Minibinder mutants against a bacterial 2-oxo-4-hydroxy-4-carboxy-5-ureidoimidazoline decarboxylase

Target sequence: MDVQTLNECDRSEFVRVLGEIFEHSPWVAKGVVDDRPFAARADLHGAMVAVVRRADPEAHLTLIRAHPDLGARVRLSTSSTAEQASAGLDQMPEAEFRRFHDLNSRYRERFAFPFIIAVRDTTHAGILEAFERRLGNNRDEEIRTALEQIERIAEIRLEQLLPAIALA

Starting binder, 68 residues: NSDEEFERFMKREMEALWREVKRMEERAEEDPSFWEDEEVQDNYIDLLEELFALYQEYYDWKEEQEQQ

Predicted starting complex, target first:
């Protein structure tokens, strides 16, 4: 699919296709449908970000809370098949899991919303370091940070939906 | 004991995924262009997401055990 297809489709199809780019938040797609035509994917993303940024604080919290925890989404898709790994497994460093456990508990307690990070932009250590850094934020700072990550996740979702080279 | 079997299973799975994540990171340290391959990036991201899903599942299970 490409941007031109979205420029030409009817309003209901536009919202249907783009309604989950922001998790469970089709109001973002509704907010940009009349801004068509978009010249490129980046223009579509920028318009959607503008809708989010001018929304009220309650809409921001609803959007953040609509996201699953980082791990919950991946768990549902892949975890059942790995038991067949070789008997030669080395021991996992307990320190890394204990660090995750501590950080995740503190984040859930402090903010009462999910930790959101665009995984494509980071590494194993980067996620844990982001937890540590973001625990230092006040609530307003962390809401802004979570929204920036959501906007980046939306950009990645648009890249997958509207690749630079159209796929047959 | 099903609790002991579950815990052993989860630890082995987390160790396996952690090792694969670390192997890819070590390859990238030797050759940073390793990350330029989109399939390599997608595979790394999938492994990373799966690993943190196991971290979260094991976390939830341990919290339940402490409440019993």
């Amino acid at each position: 699919m490409d941007v031109q297809t979205l420029n030409e489709c009817d309003r209901s199809e536009f919202v249907r296709v783009l309604g989950e780019i922001f998790e469970h938040s089709p109001w973002v797609a509704k907010g940009v449908v009349d801004d068509r035509p978009f010249a490129a994917r980046a223009d579509l993303h920028g318009a959607m970000v503008a809708v989010v940024r001018r929304a009220d604080p309650e809409a921001h919290l609803t959007l953040i809370r609509a996201h699953p925890d980082l791990g919950a989404r991946v768990r549902l898709s892949t975890s059942s098949t790995a038991e067949q790994a070789s008997a030669g497994l080395d021991q996992m460093p307990e320190a890394e899991f204990r660090r995750f456990h501590d950080l995740n508990s503190r984040y859930r307690e402090r903010f009462a919303f999910p930790f959101i990070i665009a995984v494509r932009d980071t590494t194993h250590a980067g996620i844990l370091e982001a937890f540590e850094r973001r625990l230092g934020n006040n609530r307003d700072e962390e809401i802004r940070t979570a929204l920036e990550q959501i906007e980046r996740i939306a950009e990645i979702r648009l890249e997958q939906l509207l690749p630079a080279i159209a796929l047959a | 004991n099903s609790d002991e079997e579950f815990e052993r299973f989860m630890k082995r799975e987390m160790e396996a995924l952690w090792r694969e994540v670390k192997r890819m990171e070590e390859r990238a340290e030797e050759d940073p262009s390793f990350w330029e391959d989109e399939e390599v990036q997608d595979n790394y991201i999938d492994l990373l997401e799966e690993l943190f899903a196991l971290y979260q599942e094991y976390y939830d299970w341990k919290e339940e055990q402490e409440q019993q």

The site on the decarboxylase combined helical residues, including Phe97, Phe100, His101, Arg108, Val119, Arg120 and His124, with loop residues such as Leu70, Gly71 and Met92. Binder helix 3 made most of the starting contacts, while helix 1 lay against the region around target Met92. All structures and binding outcomes here were computed, not measured. Each mutant of the binder was compared with the parent sequence, meaning the best design up to that point.

1. Arg19Leu/Lys62Gln was checked in silico and looked like a downgrade. Binder Arg19, on helix 1, had formed a salt bridge with target Asp90, and Lys62, on helix 3, had only grazed target Phe97. Leucine cannot pair with a carboxylate, which may have mattered, but the mutant could not be placed reliably on the target, so its contacts were unknown.

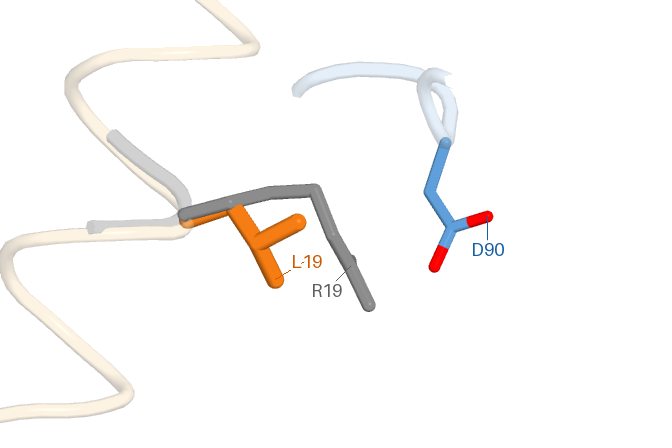
Arg19Leu near target Asp90, with the mutant overlaid on the parent's pose, the old side chain gray, the new one orange and target residues blue. Each close-up shows one of several predicted models, with close polar atoms joined by dashes; the text goes by what most predictions agree on, which may be fewer bonds.

2. Glu15Ala/Glu49Phe was predicted to reduce affinity. Binder Glu15, on helix 1, had rested against target Gln91 and Met92 and hydrogen-bonded to the Met92 backbone; Glu49, on helix 3, had touched target Val119. Both mutations removed a negative charge, but this complex was also too uncertain to show which, if either, disturbed the fit.

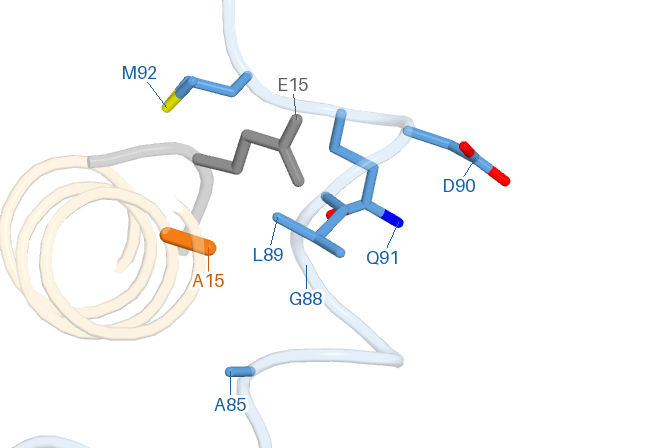
Glu15Ala beside target Ala85 and the stretch from Gly88 to Met92.

3. Gln41Lys was modelled as stabilizing for binding. On helix 3, glutamine had hardly reached target Arg120, whereas lysine lay against it and hydrogen-bonded to its backbone. The longer side chain probably helped by reaching a backbone carbonyl, which suits a lysine amine even on a positively charged residue. Binder Tyr44 lost its contacts with target Thr123 and His124, but the mutant still became the parent sequence.

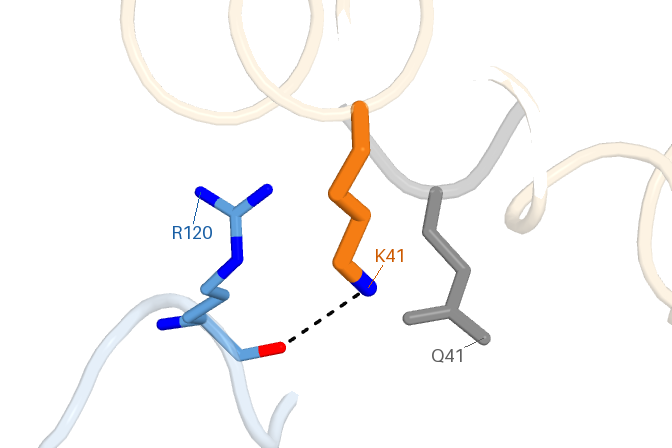
Gln41Lys beside target Arg120.

4. Leu48Phe/Tyr55Lys made for a far worse predicted binder. Both positions lay on helix 3. Binder Leu48 had fitted against target Val119, Thr123, His124 and Ile127, and phenylalanine kept only Val119 and Ile127. Lys55 retained the tyrosine's contacts with target Phe97 and Phe100 and its hydrogen bond to His124, though not the packing on that histidine. A bulky ring at 48 or a charge beside the target's aromatic rings could have outweighed the new contacts that appeared along helix 1.

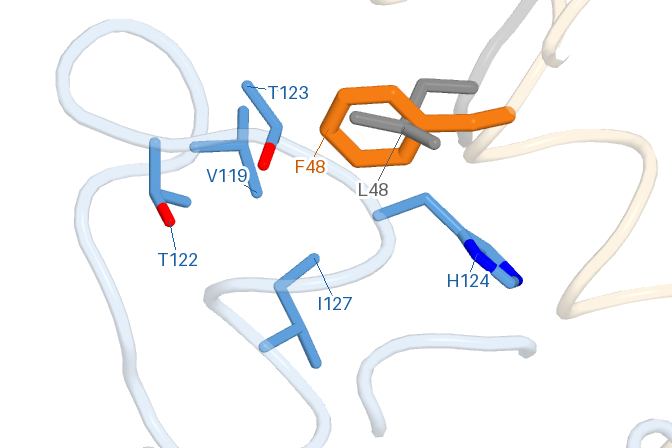
Leu48Phe among target Val119, Thr122, Thr123, His124 and Ile127.

5. Tyr55Thr/Asp60Asn looked like a large upgrade in silico. Binder Thr55 still sat against target Phe97 and Phe100 but no longer touched His124, and Asn60, further along helix 3, gave up the aspartate's hydrogen bond to target His101. Binder Tyr44 recovered its contacts and Trp18 reached target Glu96, while Leu48 drew away from target Val119, Thr123 and Ile127. A small, uncharged residue at 55 may have let the helices settle differently, although neither mutation was tested alone. Both entered the parent sequence.

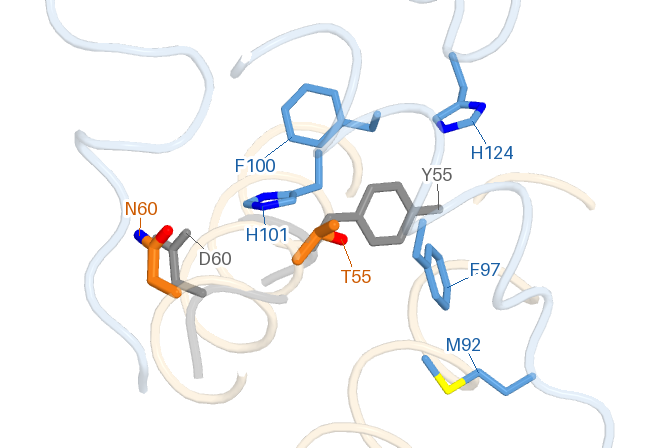
Tyr55Thr/Asp60Asn with target Met92, Phe97, Phe100, His101 and His124.

6. In complex with the target, Gln56Glu/Tyr59Phe was predicted to enhance affinity. Binder Glu56, on helix 3, kept the glutamine's contact with target Phe100 and hydrogen bond to His101, and added packing on Gly71 and His101 and a salt bridge to Arg108. Phe59 covered target Phe97, Arg98 and His101 just as tyrosine had, so the hydroxyl seemed dispensable. The new charge pair was a plausible source of the gain, though the two mutations were not separated. Both were carried into the parent sequence.

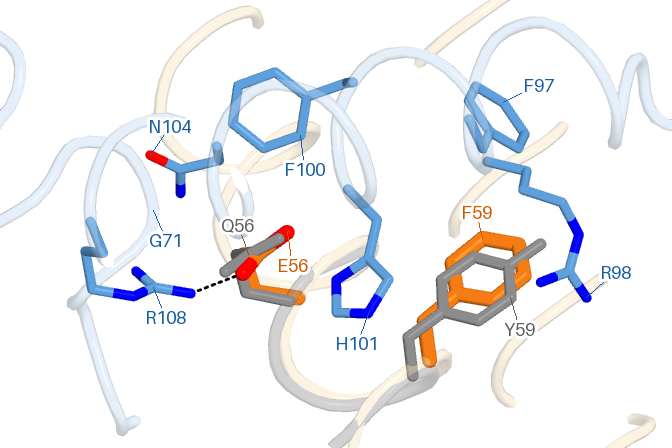
Gln56Glu/Tyr59Phe with target Gly71, Phe97, Arg98, Phe100, His101, Asn104 and Arg108.

7. The computed verdict on Arg12Asn/Leu48Asn was that it destabilized binding. Binder Arg12 had only brushed target Ala82, and asparagine found no lasting partner. Asn48 stayed against target His124 and added a hydrogen bond, but on helix 1, Met14 lost target Met92 and Trp18 lost target Glu96 and His124. The new bond may not have repaid that lost packing or the cost of taking an amide out of water.

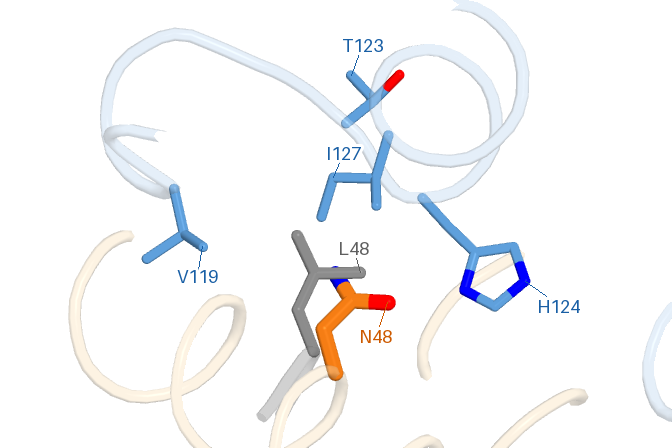
Leu48Asn among target Val119, Thr123, His124 and Ile127.

8. Against the target, Glu56Asp made for a worse binder in the model. Aspartate preserved the hydrogen bond to target His101 and the salt bridge to Arg108 but lost the packing on Gly71, Phe100 and His101. Binder Glu63 also stopped packing on that histidine. Charge alone was apparently not enough here: glutamate's extra methylene seemed to provide a closer fit.

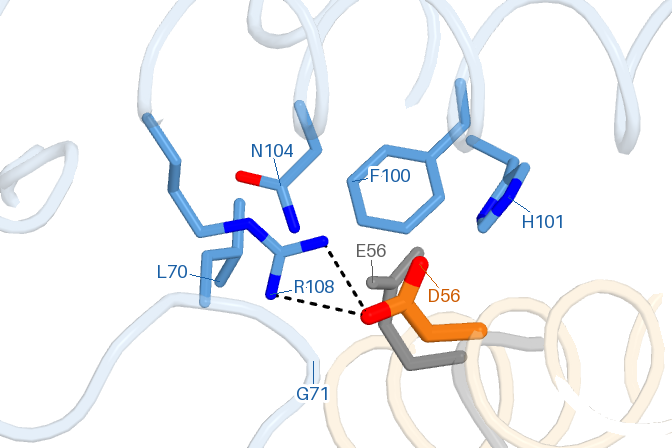
Glu56Asp with target Leu70, Gly71, Phe100, His101, Asn104 and Arg108.

9. Phe59Glu/Lys62Asp came out as a predicted downgrade. The ring of binder Phe59 had spanned target Phe97, Arg98 and His101, whereas glutamate reached only His101. Position 62 stayed marginal, trading a faint contact with target Glu94 for one with Arg98. Losing the broad aromatic face at 59 was the likelier cause, despite the nearby target arginine that might have suited an acid.

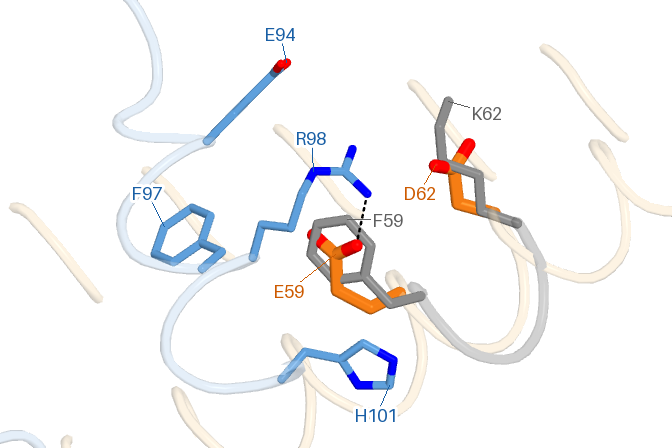
Phe59Glu/Lys62Asp with target Glu94, Phe97, Arg98 and His101.

10. Ile45Tyr/Leu51Ile reduced the predicted affinity. On helix 3, Tyr45 kept the isoleucine's contacts with target Val119 and Arg120 and added hydrogen bonds to the backbone of Arg120 and Thr122. Ile51 met target Phe97 as leucine had. Although other contacts appeared, binder Lys41 lost its hydrogen bond and Glu56 its salt bridge, so accommodating the larger ring may have cost more than it gave.

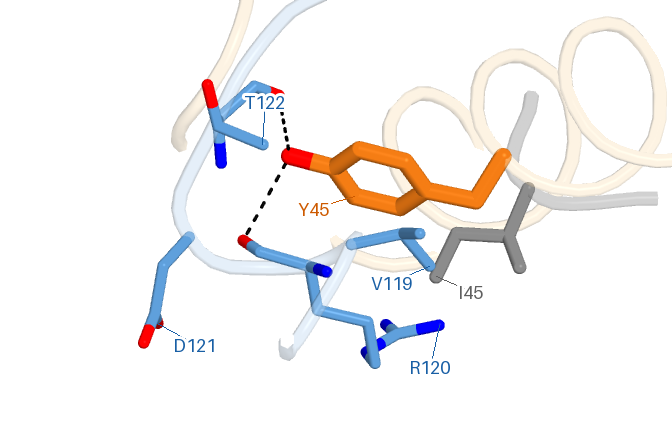
Ile45Tyr beside target Val119, Arg120, Asp121 and Thr122.

11. Glu38Leu/Glu50Arg was computed to be neutral for binding. Binder position 38, on helix 3, just skimmed target Arg120 with either side chain. Glu50 had scarcely touched target Ser77, while arginine lay against Val74 and hydrogen-bonded to Thr81. Binder Glu13 and Glu49 also gained hydrogen bonds to the target backbone. These additions brought no clear benefit, perhaps because exposed polar groups bond about as well to water.

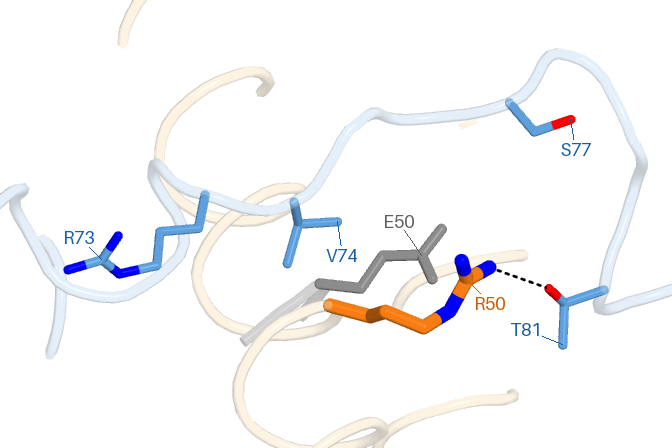
Glu50Arg with target Arg73, Val74, Ser77 and Thr81.

12. Glu13Gln/Glu49Pro gave a worse predicted binder. Both binder positions remained peripheral, with 13 shifting from target Ser79 to Ala82 and 49 from target Arg73 to Leu70. Proline cannot donate a backbone hydrogen bond and may have strained helix 3. That would fit the loss of the salt bridge between binder Glu56 and target Arg108, although the proline was not tested alone.

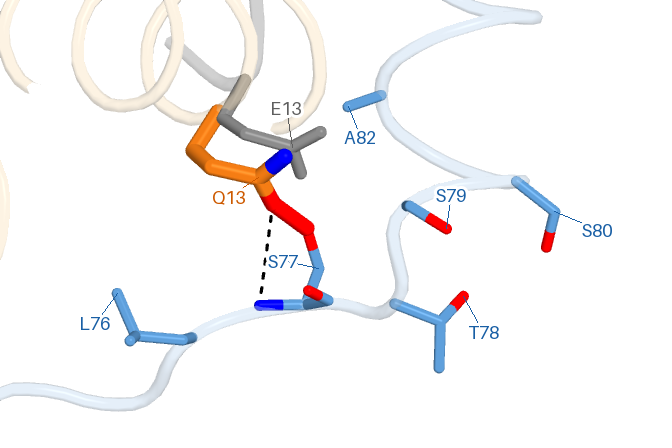
Glu13Gln beside target Leu76 through Ser80, and Ala82.

13. Checked in silico, Phe9Met looked like a wash. Neither side chain at this helix 1 position held a steady contact with the target, so exchanging one hydrophobic residue for another left the interface much as it was.

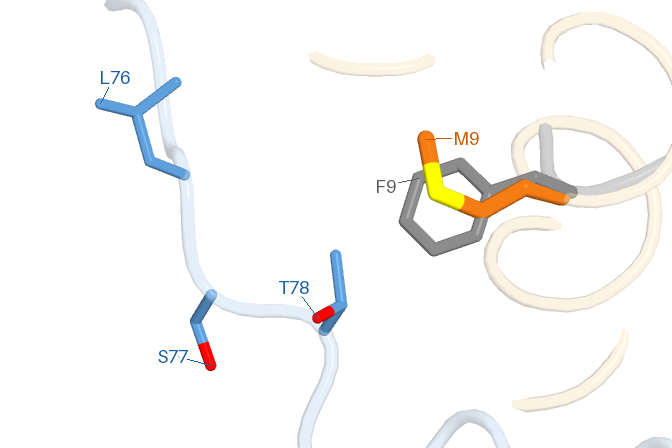
Phe9Met near target Leu76, Ser77 and Thr78.

14. Glu15Leu was predicted to be affinity-neutral. The glutamate had lain against target Met92; leucine turned to target Leu89, which binder Arg12 now touched as well. Binder Trp18 meanwhile lost target Glu96 and His124. The new hydrophobic pairing may simply have offset the packing given up.

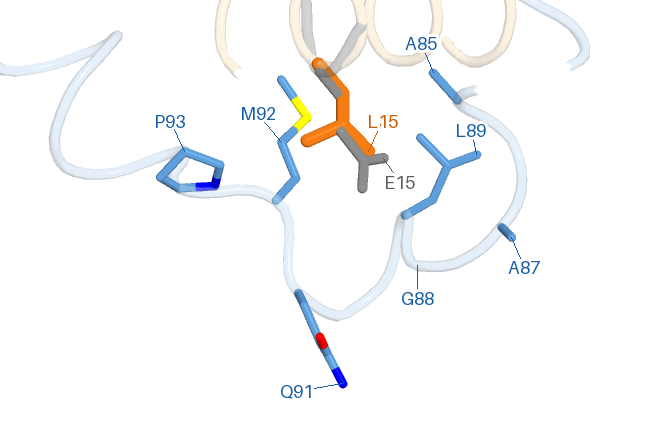
Glu15Leu with target Ala85, Ala87, Gly88, Leu89, Gln91, Met92 and Pro93.

15. The modelled verdict on Glu13Arg/Ile45Ser was also neutral. Reversing the charge at binder position 13 gave only glancing contacts with target Ser77 and Ala82. Ser45 still met target Val119 and Arg120, binder Leu48 regained Val119 and Thr123, and the backbone of binder Glu38 hydrogen-bonded to Arg120, while Ala53 left target Gly71. Neighbors appeared to compensate for the smaller side chain.

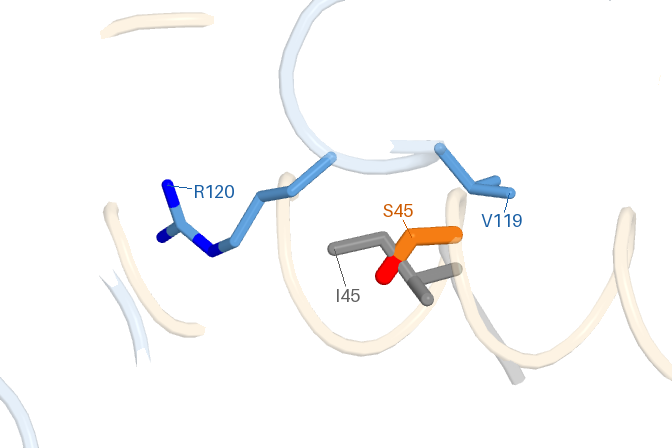
Ile45Ser beside target Val119 and Arg120.

16. Ile45Thr left the predicted binding essentially unchanged. Threonine, branched like isoleucine but smaller and more polar, kept the contacts with target Val119 and Arg120. Again binder Leu48 reached Val119, Glu38 made its backbone bond and Ala53 lost target Gly71. This single mutation suggested that position 45 did not need a large hydrophobic side chain.

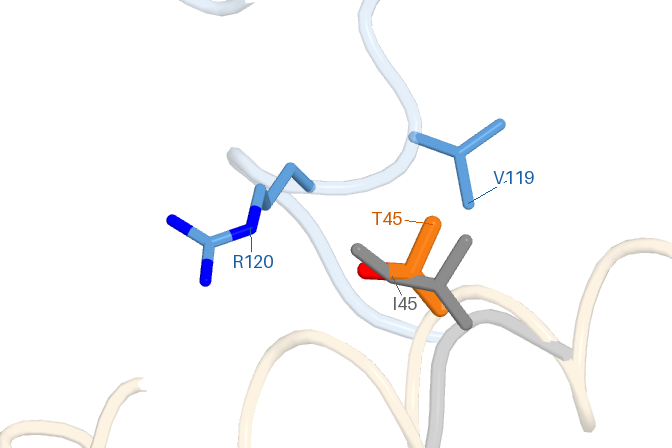
Ile45Thr beside target Val119 and Arg120.

17. Glu50Leu looked like a wash in the model. In place of glutamate's slight contact with target Ser77, leucine grazed Val74, Leu76 and Thr81, and binder Glu49 and Leu54 picked up target Gly71 and Leu76, respectively. Position 50 seemed too loosely engaged for acidic, basic or hydrophobic character to matter much.

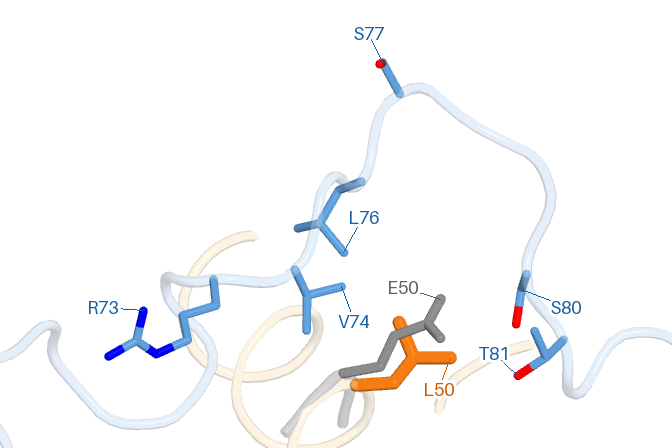
Glu50Leu with target Arg73, Val74, Leu76, Ser77, Ser80 and Thr81.

18. Glu13His/Asn60Glu had little effect on the predicted affinity. Binder His13 settled against target Ala82, where glutamate had only skirted Ser79, and Glu60 lost the asparagine's faint contact with target His101. Both positions appeared to lie at the rim. The tolerance of an acid at 60 hinted that removing that charge had not driven the gain in mutant 5.

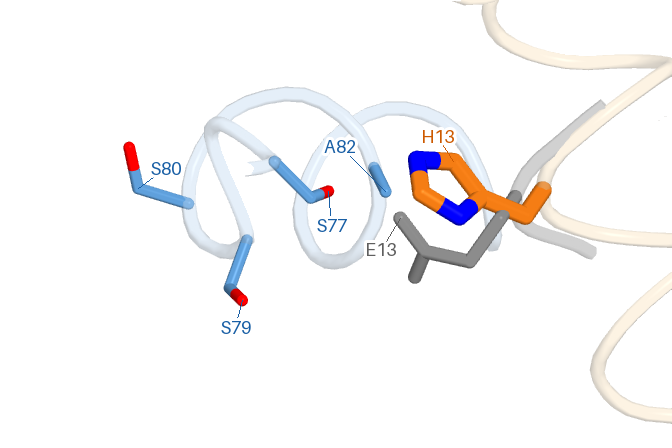
Glu13His with target Ser77, Ser79, Ser80 and Ala82.

19. Trp18Leu/Glu56Asp was computed to destabilize binding. On helix 1, Leu18 kept target Glu96, Phe97 and His124 but lost Pro93, which the larger tryptophan had reached. Asp56 again held its polar bonds while losing its packing, and a new salt bridge from binder Lys22 to target Glu96 did not rescue the mutant. Since Glu56Asp had fared worse on its own, the effect of Trp18Leu remained unclear.

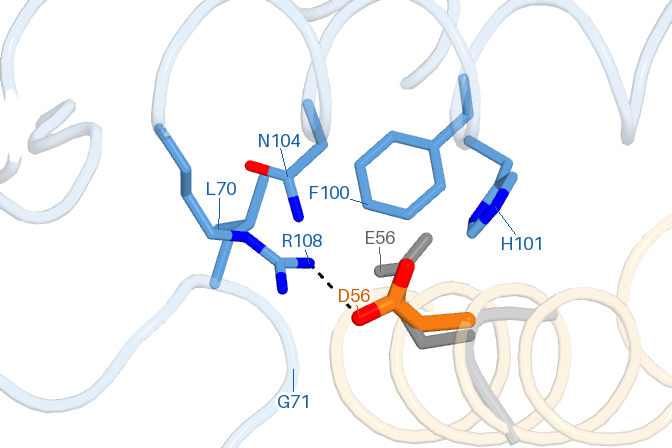
Glu56Asp with target Leu70, Gly71, Phe100, His101, Asn104 and Arg108.

The best design overall was mutant 6, carrying Gln41Lys/Tyr55Thr/Gln56Glu/Tyr59Phe/Asp60Asn. Its interface was modelled with confidence, and its predicted binding was far better than that of the starting binder.

Final sequence: NSDEEFERFMKREMEALWREVKRMEERAEEDPSFWEDEEVKDNYIDLLEELFALTEEYFNWKEEQEQQ

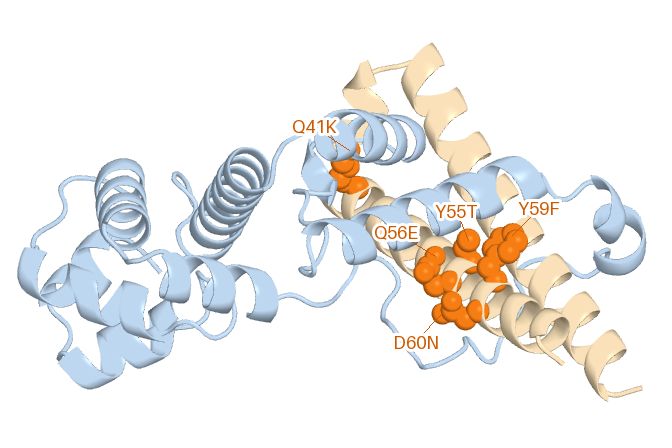
The whole final complex, with the target pale blue, the binder pale orange and the side chains that differ from the start as orange spheres.

The predictions favored a binder that covered the target's aromatic patch of Phe97, Phe100, His101 and His124 closely. On helix 3, that meant a small, uncharged threonine at 55, an aromatic ring at 59, and a glutamate at 56 long enough to pack while pairing with target Arg108. Leu48, Leu51 and Phe52 completed this face, with Met14 and Trp18 from helix 1, though their individual contributions were not isolated. Around target Arg120, the models favored a lysine at 41 that reached the backbone, alongside the retained salt bridge from binder Asp42.

Binder positions 9, 13, 15, 38, 50 and 60 accepted some substitutions without predicted gain, and 45 accepted small polar residues. The clearest change to avoid was shortening Glu56 to aspartate. Tyrosine at 45, phenylalanine or asparagine at 48, phenylalanine or proline at 49, lysine at 55 and glutamate at 59 were also disfavored, though each was seen only alongside another mutation. Extra hydrogen bonds did not help the predicted binding when they came at the expense of established contacts.